Target, a conserved domain protein from Enterobacterales: MKLIYCKFFKKKMPQLESQPFPGKLGKRIFYEISKEAWNFWIVQQTILINEKNIDVSSKENREFLMKKMEDFFFLK

Starting binder, an antibody Fv with each chain numbered sequentially: VH: QVQLVQSGAEVKKPGASVKVSCKAFGYTFTDHNIHWVRQAPGQGLEWVGWIDPKHDTTRYAQKFQGRVTMTRDTSISTAYMELSRLRSDDTAVYYCARDEDDEKYSWLEYWGQGTMVTVSS VL: DIQMTQSPSSVSASVGDRVTIACQASQSVFSYVNWYQQRPGKAPQLLIYKADDLASGVPSRFSGSGSGTDFTLTINSLQPEDFATYYCQQTWMTVWTFGGGTKLEIK

Predicted complex (target, then binder):
């Protein structure tokens, strides 16, 4: 079990098993966001998708969700 | 200006190991992952894995898990791929390639010249 | 691992023809698909990234399209220098995979 400093919970916590998606943001999340914080976002994303009836096959909606995720983890 | 230069051809017997090097020029070595891709004679491209030289972390294709080790030496900007318990079907050209990232996407723009590894009795 | 199934495995065409190469992913990879050109004896070269963006210096006769599971590389007005093998690649998962390749022969 590899520990990282989770910027969401602000303490050392277990790292994700792998980078969750490609690119610089996925790499940043892999090294800066704990497995628990990621799972918390997945729950919040599911709620958001269901409440707004988001069609995840749409590129625009995926970009919207990615922006919401970035804000969730890193916006202060 | 970005260039990846690989070590020379290797001839090995079954059961041996091989270690191929990939020296990086023209950029900050730790800013990009190095991928390894192989190609058996007359065959297609096969992704082996990547190393993140900044964090010393790796990911391997499942086929190679347990036989491949990717390492690096940041002081000389060099990545390595070691493949153990060689078989004749490991005969291939082995390429290193630098990934390129934007915020959400990745691709392989810069490739080494390839290293031929021949495994024969 | 995500499988990338590329078709056809080879094609013969004449200069000036339009050639279409298909690539199908075993599950959605959204737009995380790249295409590479490989000439005999050479390392692969990036041709298309993000499913439909041309890499620097790539002629406009090349185009990519697709999203989800089905992707297409199109070469309009085929030229003699386009003799090569073409590979699709997904990058959605951290384990990357290539298609089996399409060898393009020019008559």

At the site, heavy CDR-H3 lies along target Gly23, Lys24 and Leu25. Heavy CDR-H1 reaches target Lys27, CDR-H2 gathers around target Tyr31, and the light chain covers target Gln19, Phe21, Pro22 and Arg62. All structures and outcomes here are computed predictions, not measurements.

Q: Would heavy D52Y likely compromise the binder's hold on the target?

A: Yes, the predicted hold weakens. Heavy Asp52 in CDR-H2 hydrogen-bonds to target Tyr31. The variant cannot be placed reliably, perhaps because a ring is too bulky for that spot.

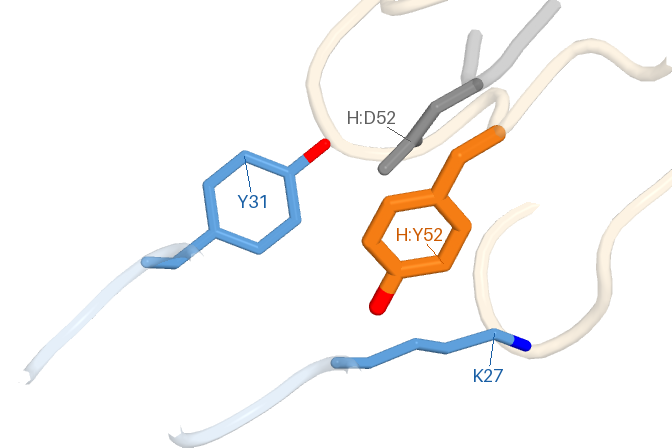
Heavy D52Y near target Lys27 and Tyr31, with the old side chain gray, the new one orange and target residues blue. These views use one predicted model apiece and draw its polar contacts as dashes; some don't hold up in repeat predictions, and the text doesn't count them.

Q: Up, down or flat: how does heavy D99E affect predicted binding?

A: Up. Heavy Asp99 in CDR-H3 has no lasting contact with the target, whereas Glu99 forms a salt bridge with target Lys27. One extra methylene probably brings the same negative charge within reach. This variant becomes the parent sequence, on which further swaps are made.

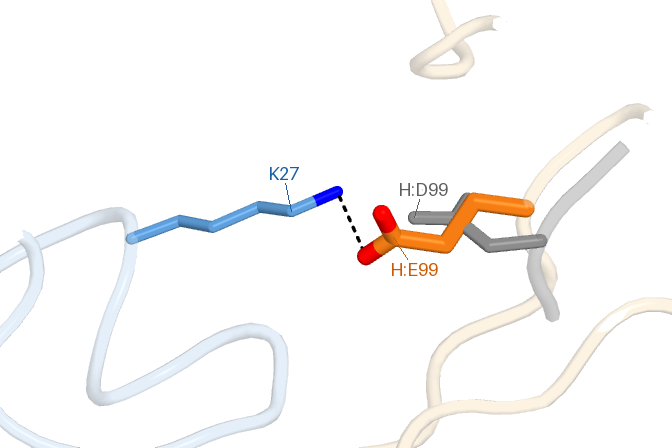
Heavy D99E beside target Lys27.

Q: Where does heavy H55Y/D101A land relative to the parent sequence?

A: Far below it in the predictions. In the parent, heavy His55 rests against target Tyr31, while heavy Asp101 touches target Gly23 and Lys24 and pairs with Lys27. Alanine cannot make that salt bridge, but either swap could explain why the variant finds no clear binding mode.

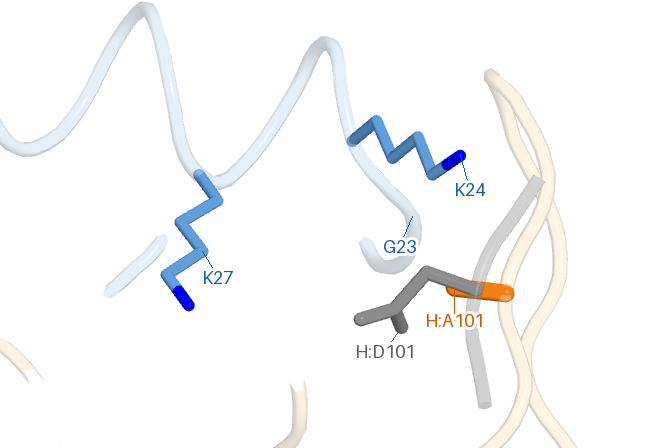
Heavy D101A beside target Gly23, Lys24 and Lys27.

Q: If the binder carried heavy N33D/D52W with light F30V, would its binding get stronger?

A: No, it is predicted to weaken greatly, with no dependable placement. In the parent, heavy Asn33 grazes target Lys27, heavy Asp52 bonds to target Tyr31, and light Phe30 leans on target Arg62. Tryptophan may crowd its site, though its share of the loss is unknown.

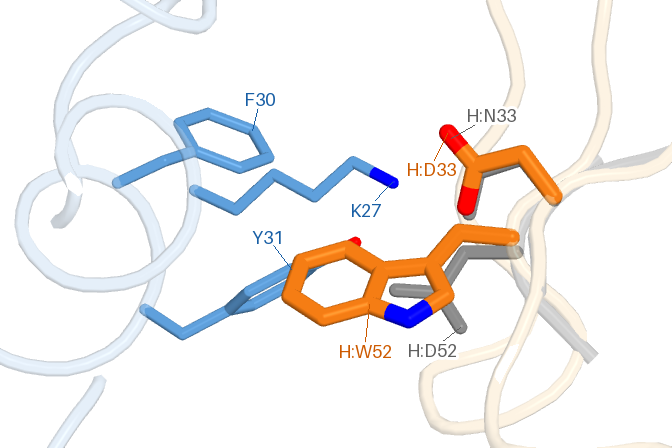
Heavy N33D/D52W, laid onto the parent's pose, near target Lys27, Phe30 and Tyr31.

Q: Does heavy T57I/D102A compromise binding relative to the parent sequence?

A: Yes, modelled binding declines. Heavy Thr57 in CDR-H2 hydrogen-bonds to target Tyr31; isoleucine, lacking a hydroxyl, only presses against it. Heavy Ala102 keeps the aspartate's backbone bond to target Lys24, and heavy Asp101 adds packing against target Lys27. The missing hydroxyl is a plausible cause, but is not tested alone.

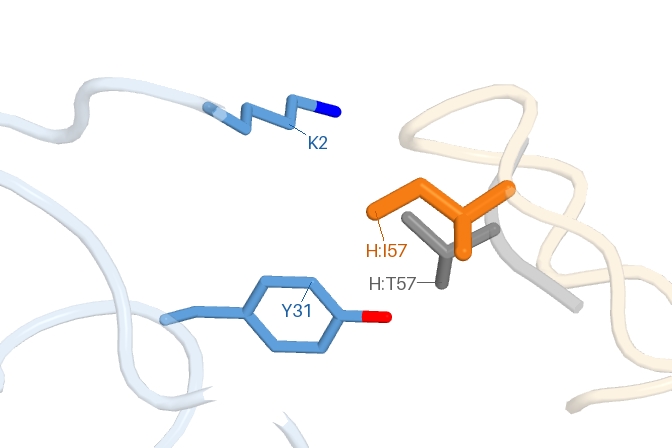
Heavy T57I near target Lys2 and Tyr31.

Q: Would heavy D101W/D102Q/Y105V be a step backward?

A: Yes, a large one by prediction, and the pose becomes uncertain. This CDR-H3 variant removes the heavy Asp101 charge facing target Lys27. It also replaces heavy Asp102, backbone-bonded to target Lys24, and heavy Tyr105, which brushes target Pro22 and Gly23. Losing acids beside lysines may contribute.

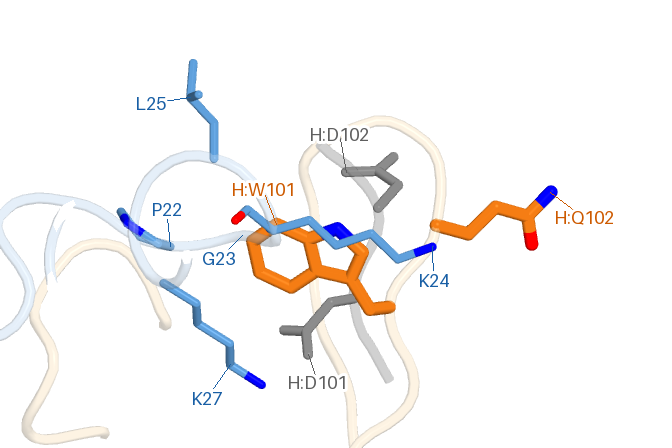
Heavy D101W/D102Q, overlaid on the parent's pose, along target Pro22 to Leu25 and Lys27.

Q: Would heavy E99F/E103D likely loosen the binder's hold?

A: Yes, the expected hold is far weaker, with no trustworthy pose. Phenylalanine cannot replace the salt bridge from heavy Glu99 to target Lys27. Heavy Glu103 bonds backbone to backbone with target Lys24 and Leu25 and sits near the like-charged target Glu70; aspartate shortens it but stays negative. The two effects cannot be separated.

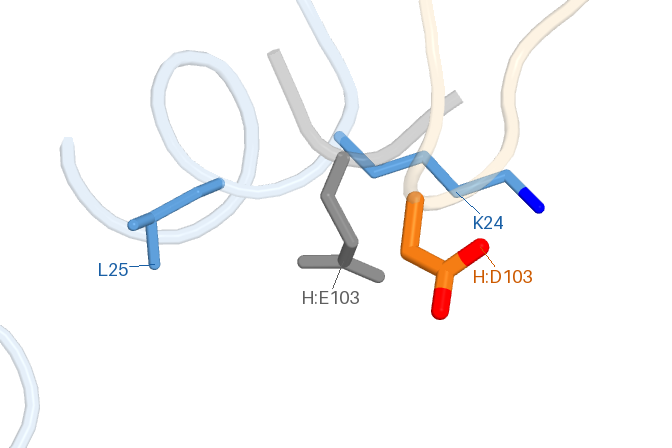
Heavy E103D, superposed on the parent's pose, beside target Lys24 and Leu25.

Q: Up, down or flat: what does heavy D52E do to computed binding?

A: Down. Heavy Glu52 keeps the hydrogen bond to target Tyr31 and adds packing there, while heavy Lys104 gains a salt bridge to target Glu63. These contacts do not explain the decline.

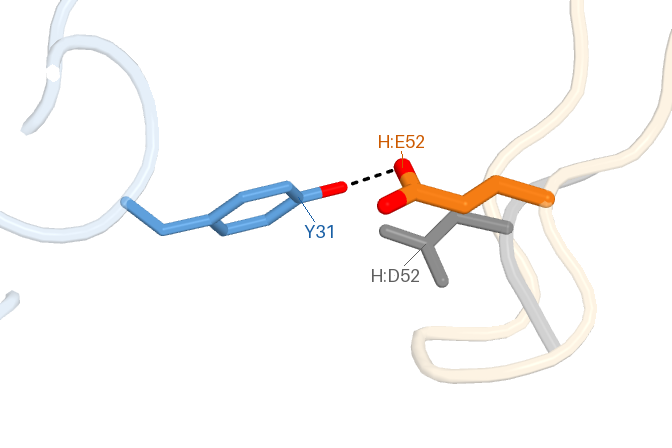
Heavy D52E beside target Tyr31.

Q: Where does heavy S106R stand against the parent sequence?

A: Far below it in predicted binding. Heavy Ser106 in CDR-H3 hydrogen-bonds to the backbone of target Gly23. Such a close approach probably leaves little room for arginine, and the variant has no settled position.

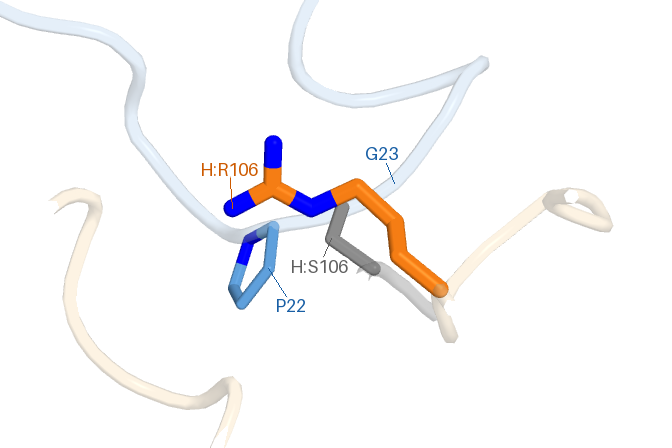
Heavy S106R beside target Pro22 and Gly23.

Q: With heavy H55F/E103R/K104R, would binding get stronger?

A: No, it is expected to weaken sharply. In the parent, heavy His55 contacts target Tyr31, heavy Glu103 holds the target backbone, and heavy Lys104 lies against target Met66. A positive charge near target Glu70 looks attractive on paper, but the modelled complex is too uncertain to show which swap does the harm.

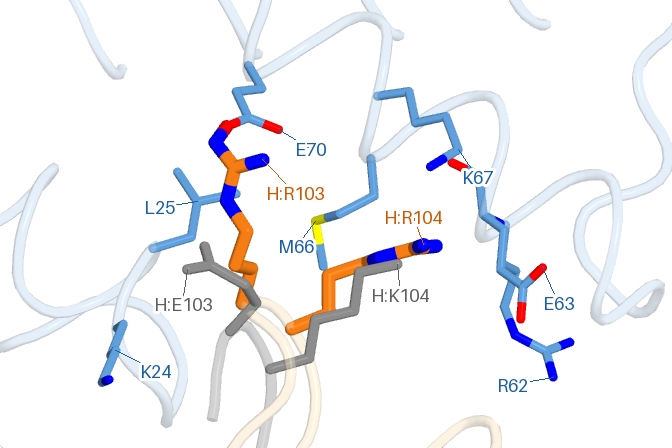
Heavy E103R/K104R near target Lys24, Leu25, Glu63, Met66 and Glu70.

Q: Does heavy T57W/D101Y/D102Q compromise binding compared with the parent sequence?

A: Yes, severely in the prediction, which yields no reliable arrangement. Rings replace the heavy Thr57 hydroxyl that bonds to target Tyr31 and the heavy Asp101 acid that pairs with target Lys27, while heavy Asp102 loses its charge beside target Lys24. Lost polar contacts and added bulk may both matter.

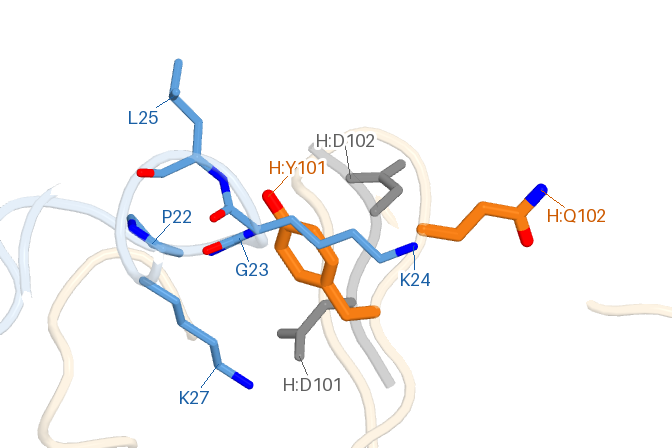
Heavy D101Y/D102Q, laid onto the parent's pose, near target Gly23, Lys24 and Lys27.

Q: Would heavy D101F/Y105L with light Y32G set the binder back?

A: Yes, computed binding worsens greatly and the placement is unclear. Heavy Asp101 again gives up its charge near target Lys27, and glycine removes the light Tyr32 ring that covers target Pro22. Heavy Tyr105 only skims the target in the parent, but its swap cannot be ruled out.

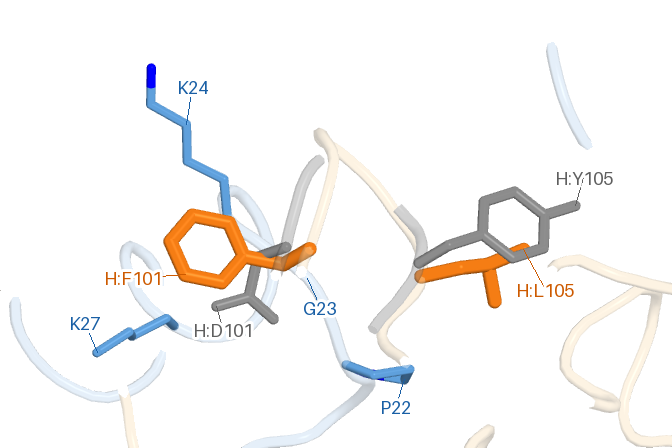
Heavy D101F/Y105L near target Pro22, Gly23, Lys24 and Lys27.

Q: Would heavy H55I likely compromise the hold on the target?

A: Yes, the predicted loss is large. Heavy His55 sits against target Tyr31, and this swap alone leaves no convincing pose. Isoleucine branches next to the backbone, a shape that may fit this part of CDR-H2 poorly.

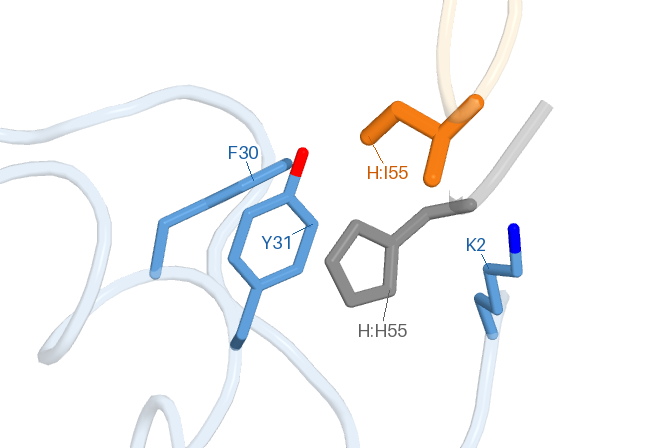
Heavy H55I near target Lys2, Phe30 and Tyr31.

Q: Up, down or flat: how does heavy H55M/K104Q with light T94D affect modelled binding?

A: Up, by a lot. Heavy Met55 lies against target Tyr31 as histidine did. Heavy Gln104 keeps the lysine's contact with target Met66, and also touches target Glu63 and hydrogen-bonds to its backbone. In CDR-L3, light Thr94 hardly reaches target Ser18 and Gln19, whereas Asp94 meets both and bonds to the Gln19 backbone.

Elsewhere, heavy Tyr105 gains packing and a hydrogen bond with target Glu63, light Ser31 meets target Lys59, and light Trp92 loses contact with target Pro22. The new hydrogen bonds may underlie the gain. All three swaps enter the parent sequence.

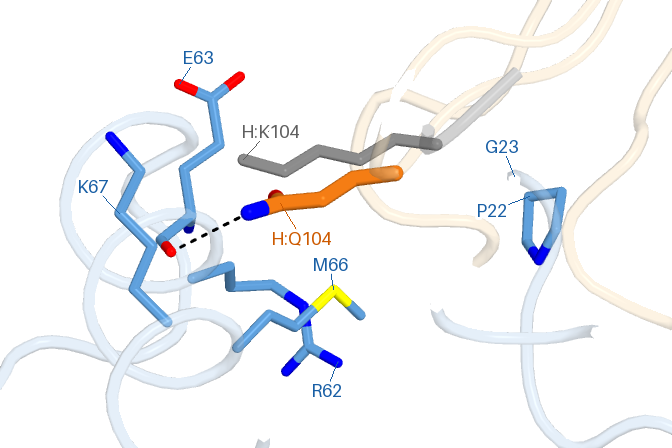
Heavy K104Q near target Arg62, Glu63, Met66 and Lys67.

Q: Where does light S31T/Y32I/D94L land relative to the parent sequence?

A: Far below it by prediction, without a well-defined pose. In the parent, light Ser31 touches target Lys59, light Tyr32 covers target Pro22, and light Asp94 bonds to target Gln19. Aromatic rings suit proline, and a leucine side chain cannot hydrogen-bond, so several losses may add up.

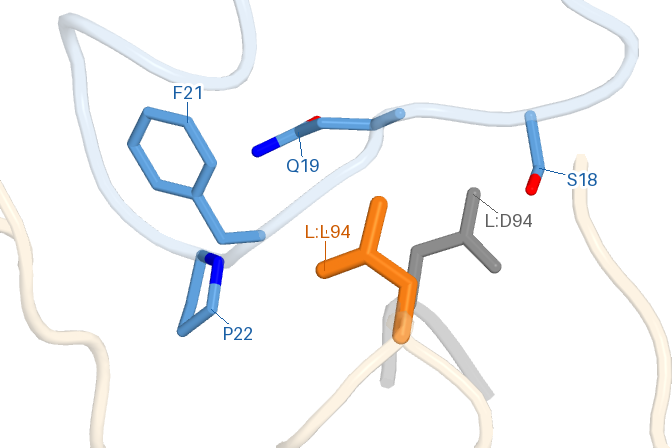
Light D94L near target Ser18, Gln19, Phe21 and Pro22.

Q: If the binder carried heavy M55H, would it bind more strongly?

A: No, predicted binding stays about the same. Both side chains rest on target Tyr31. This reversal suggests that the earlier gain comes mainly from heavy K104Q, light T94D or both. The parent sequence keeps methionine.

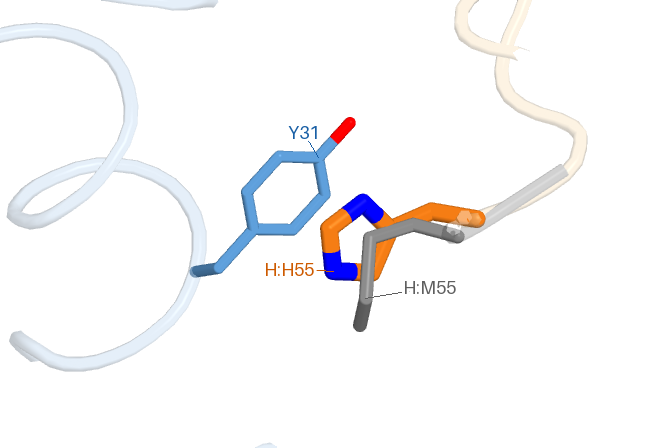
Heavy M55H beside target Tyr31.

Q: Does heavy N33Y/D52G/R59W compromise binding relative to the parent sequence?

A: Yes, computed binding falls steeply and no pose is dependable. Heavy Asn33 has only a glancing contact with target Lys27, but heavy Asp52 hydrogen-bonds to target Tyr31 and heavy Arg59 to the backbone of target Glu17. Removing both CDR-H2 bonding groups is a possible cause.

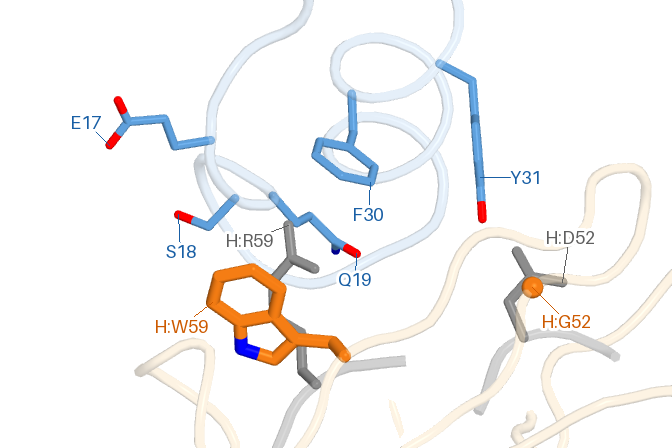
Heavy D52G/R59W near target Glu17, Gln19, Phe30 and Tyr31.

Q: Would heavy N33R/Q104Y be a step backward?

A: No, it is a predicted step forward. Where heavy Asn33 only grazes target Lys27, Arg33 lies against it despite their like charges and hydrogen-bonds to target Gln19 and Tyr31. Heavy Tyr104 gives up glutamine's bond to the target Glu63 backbone, but covers target Leu25 as well as Glu63 and Met66. Longer reach and broader packing may both help, and both swaps are kept. Heavy Asp101 also gains a salt bridge and a backbone hydrogen bond with target Lys24.

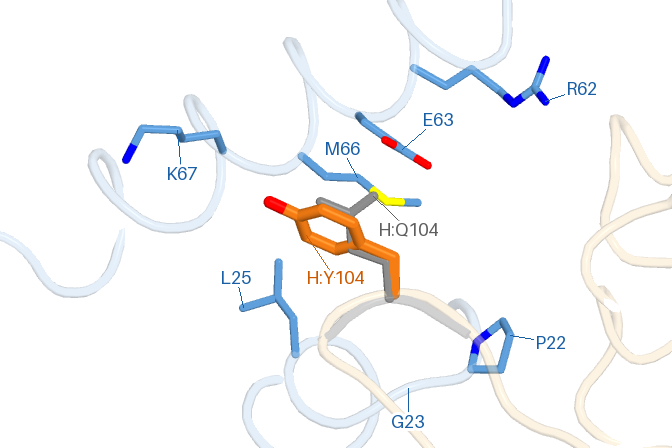
Heavy Q104Y near target Leu25, Glu63 and Met66.

The best design overall carries heavy N33R/H55M/D99E/K104Y with light T94D and is predicted to bind far better than the start: VH: QVQLVQSGAEVKKPGASVKVSCKAFGYTFTDHRIHWVRQAPGQGLEWVGWIDPKMDTTRYAQKFQGRVTMTRDTSISTAYMELSRLRSDDTAVYYCAREEDDEYYSWLEYWGQGTMVTVSS VL: DIQMTQSPSSVSASVGDRVTIACQASQSVFSYVNWYQQRPGKAPQLLIYKADDLASGVPSRFSGSGSGTDFTLTINSLQPEDFATYYCQQTWMDVWTFGGGTKLEIK

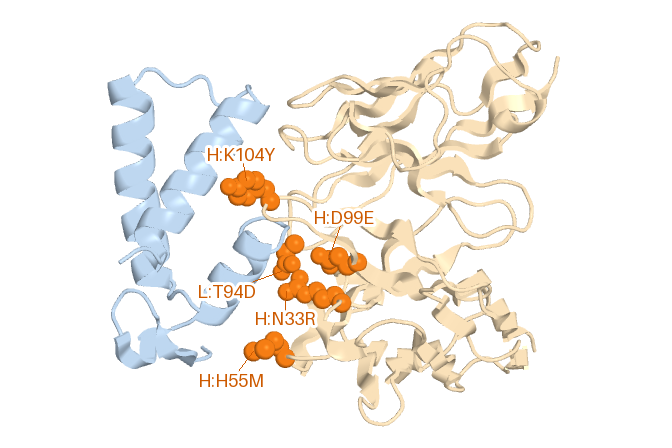
The final complex, with the target pale blue, the binder pale orange and side chains that differ from the start as orange spheres.

For this target, the predictions favor an acidic CDR-H3: heavy Glu99 long enough to reach target Lys27, and heavy Asp101 pairing with target Lys24 and Lys27. Heavy residues 102 and 103 supply backbone bonds, small heavy Ser106 fits against target Gly23, and heavy Tyr104 and Tyr105 provide packing and a hydrogen bond around target Glu63.

Around target Tyr31, they favor hydrogen-bonding side chains at heavy Arg33, Asp52 and Thr57, with methionine or histidine at heavy position 55. On the light chain, the preferred design keeps aromatic Phe30, Tyr32 and Trp92 against target Arg62, Pro22 and Phe21 respectively, and has light Asp94 bonding to the target Gln19 backbone.

The single swaps argue against tyrosine or glutamate at heavy 52, isoleucine at heavy 55 and arginine at heavy 106. The combined swaps suggest, less directly, avoiding hydrophobic replacements for the acids that face the target's lysines.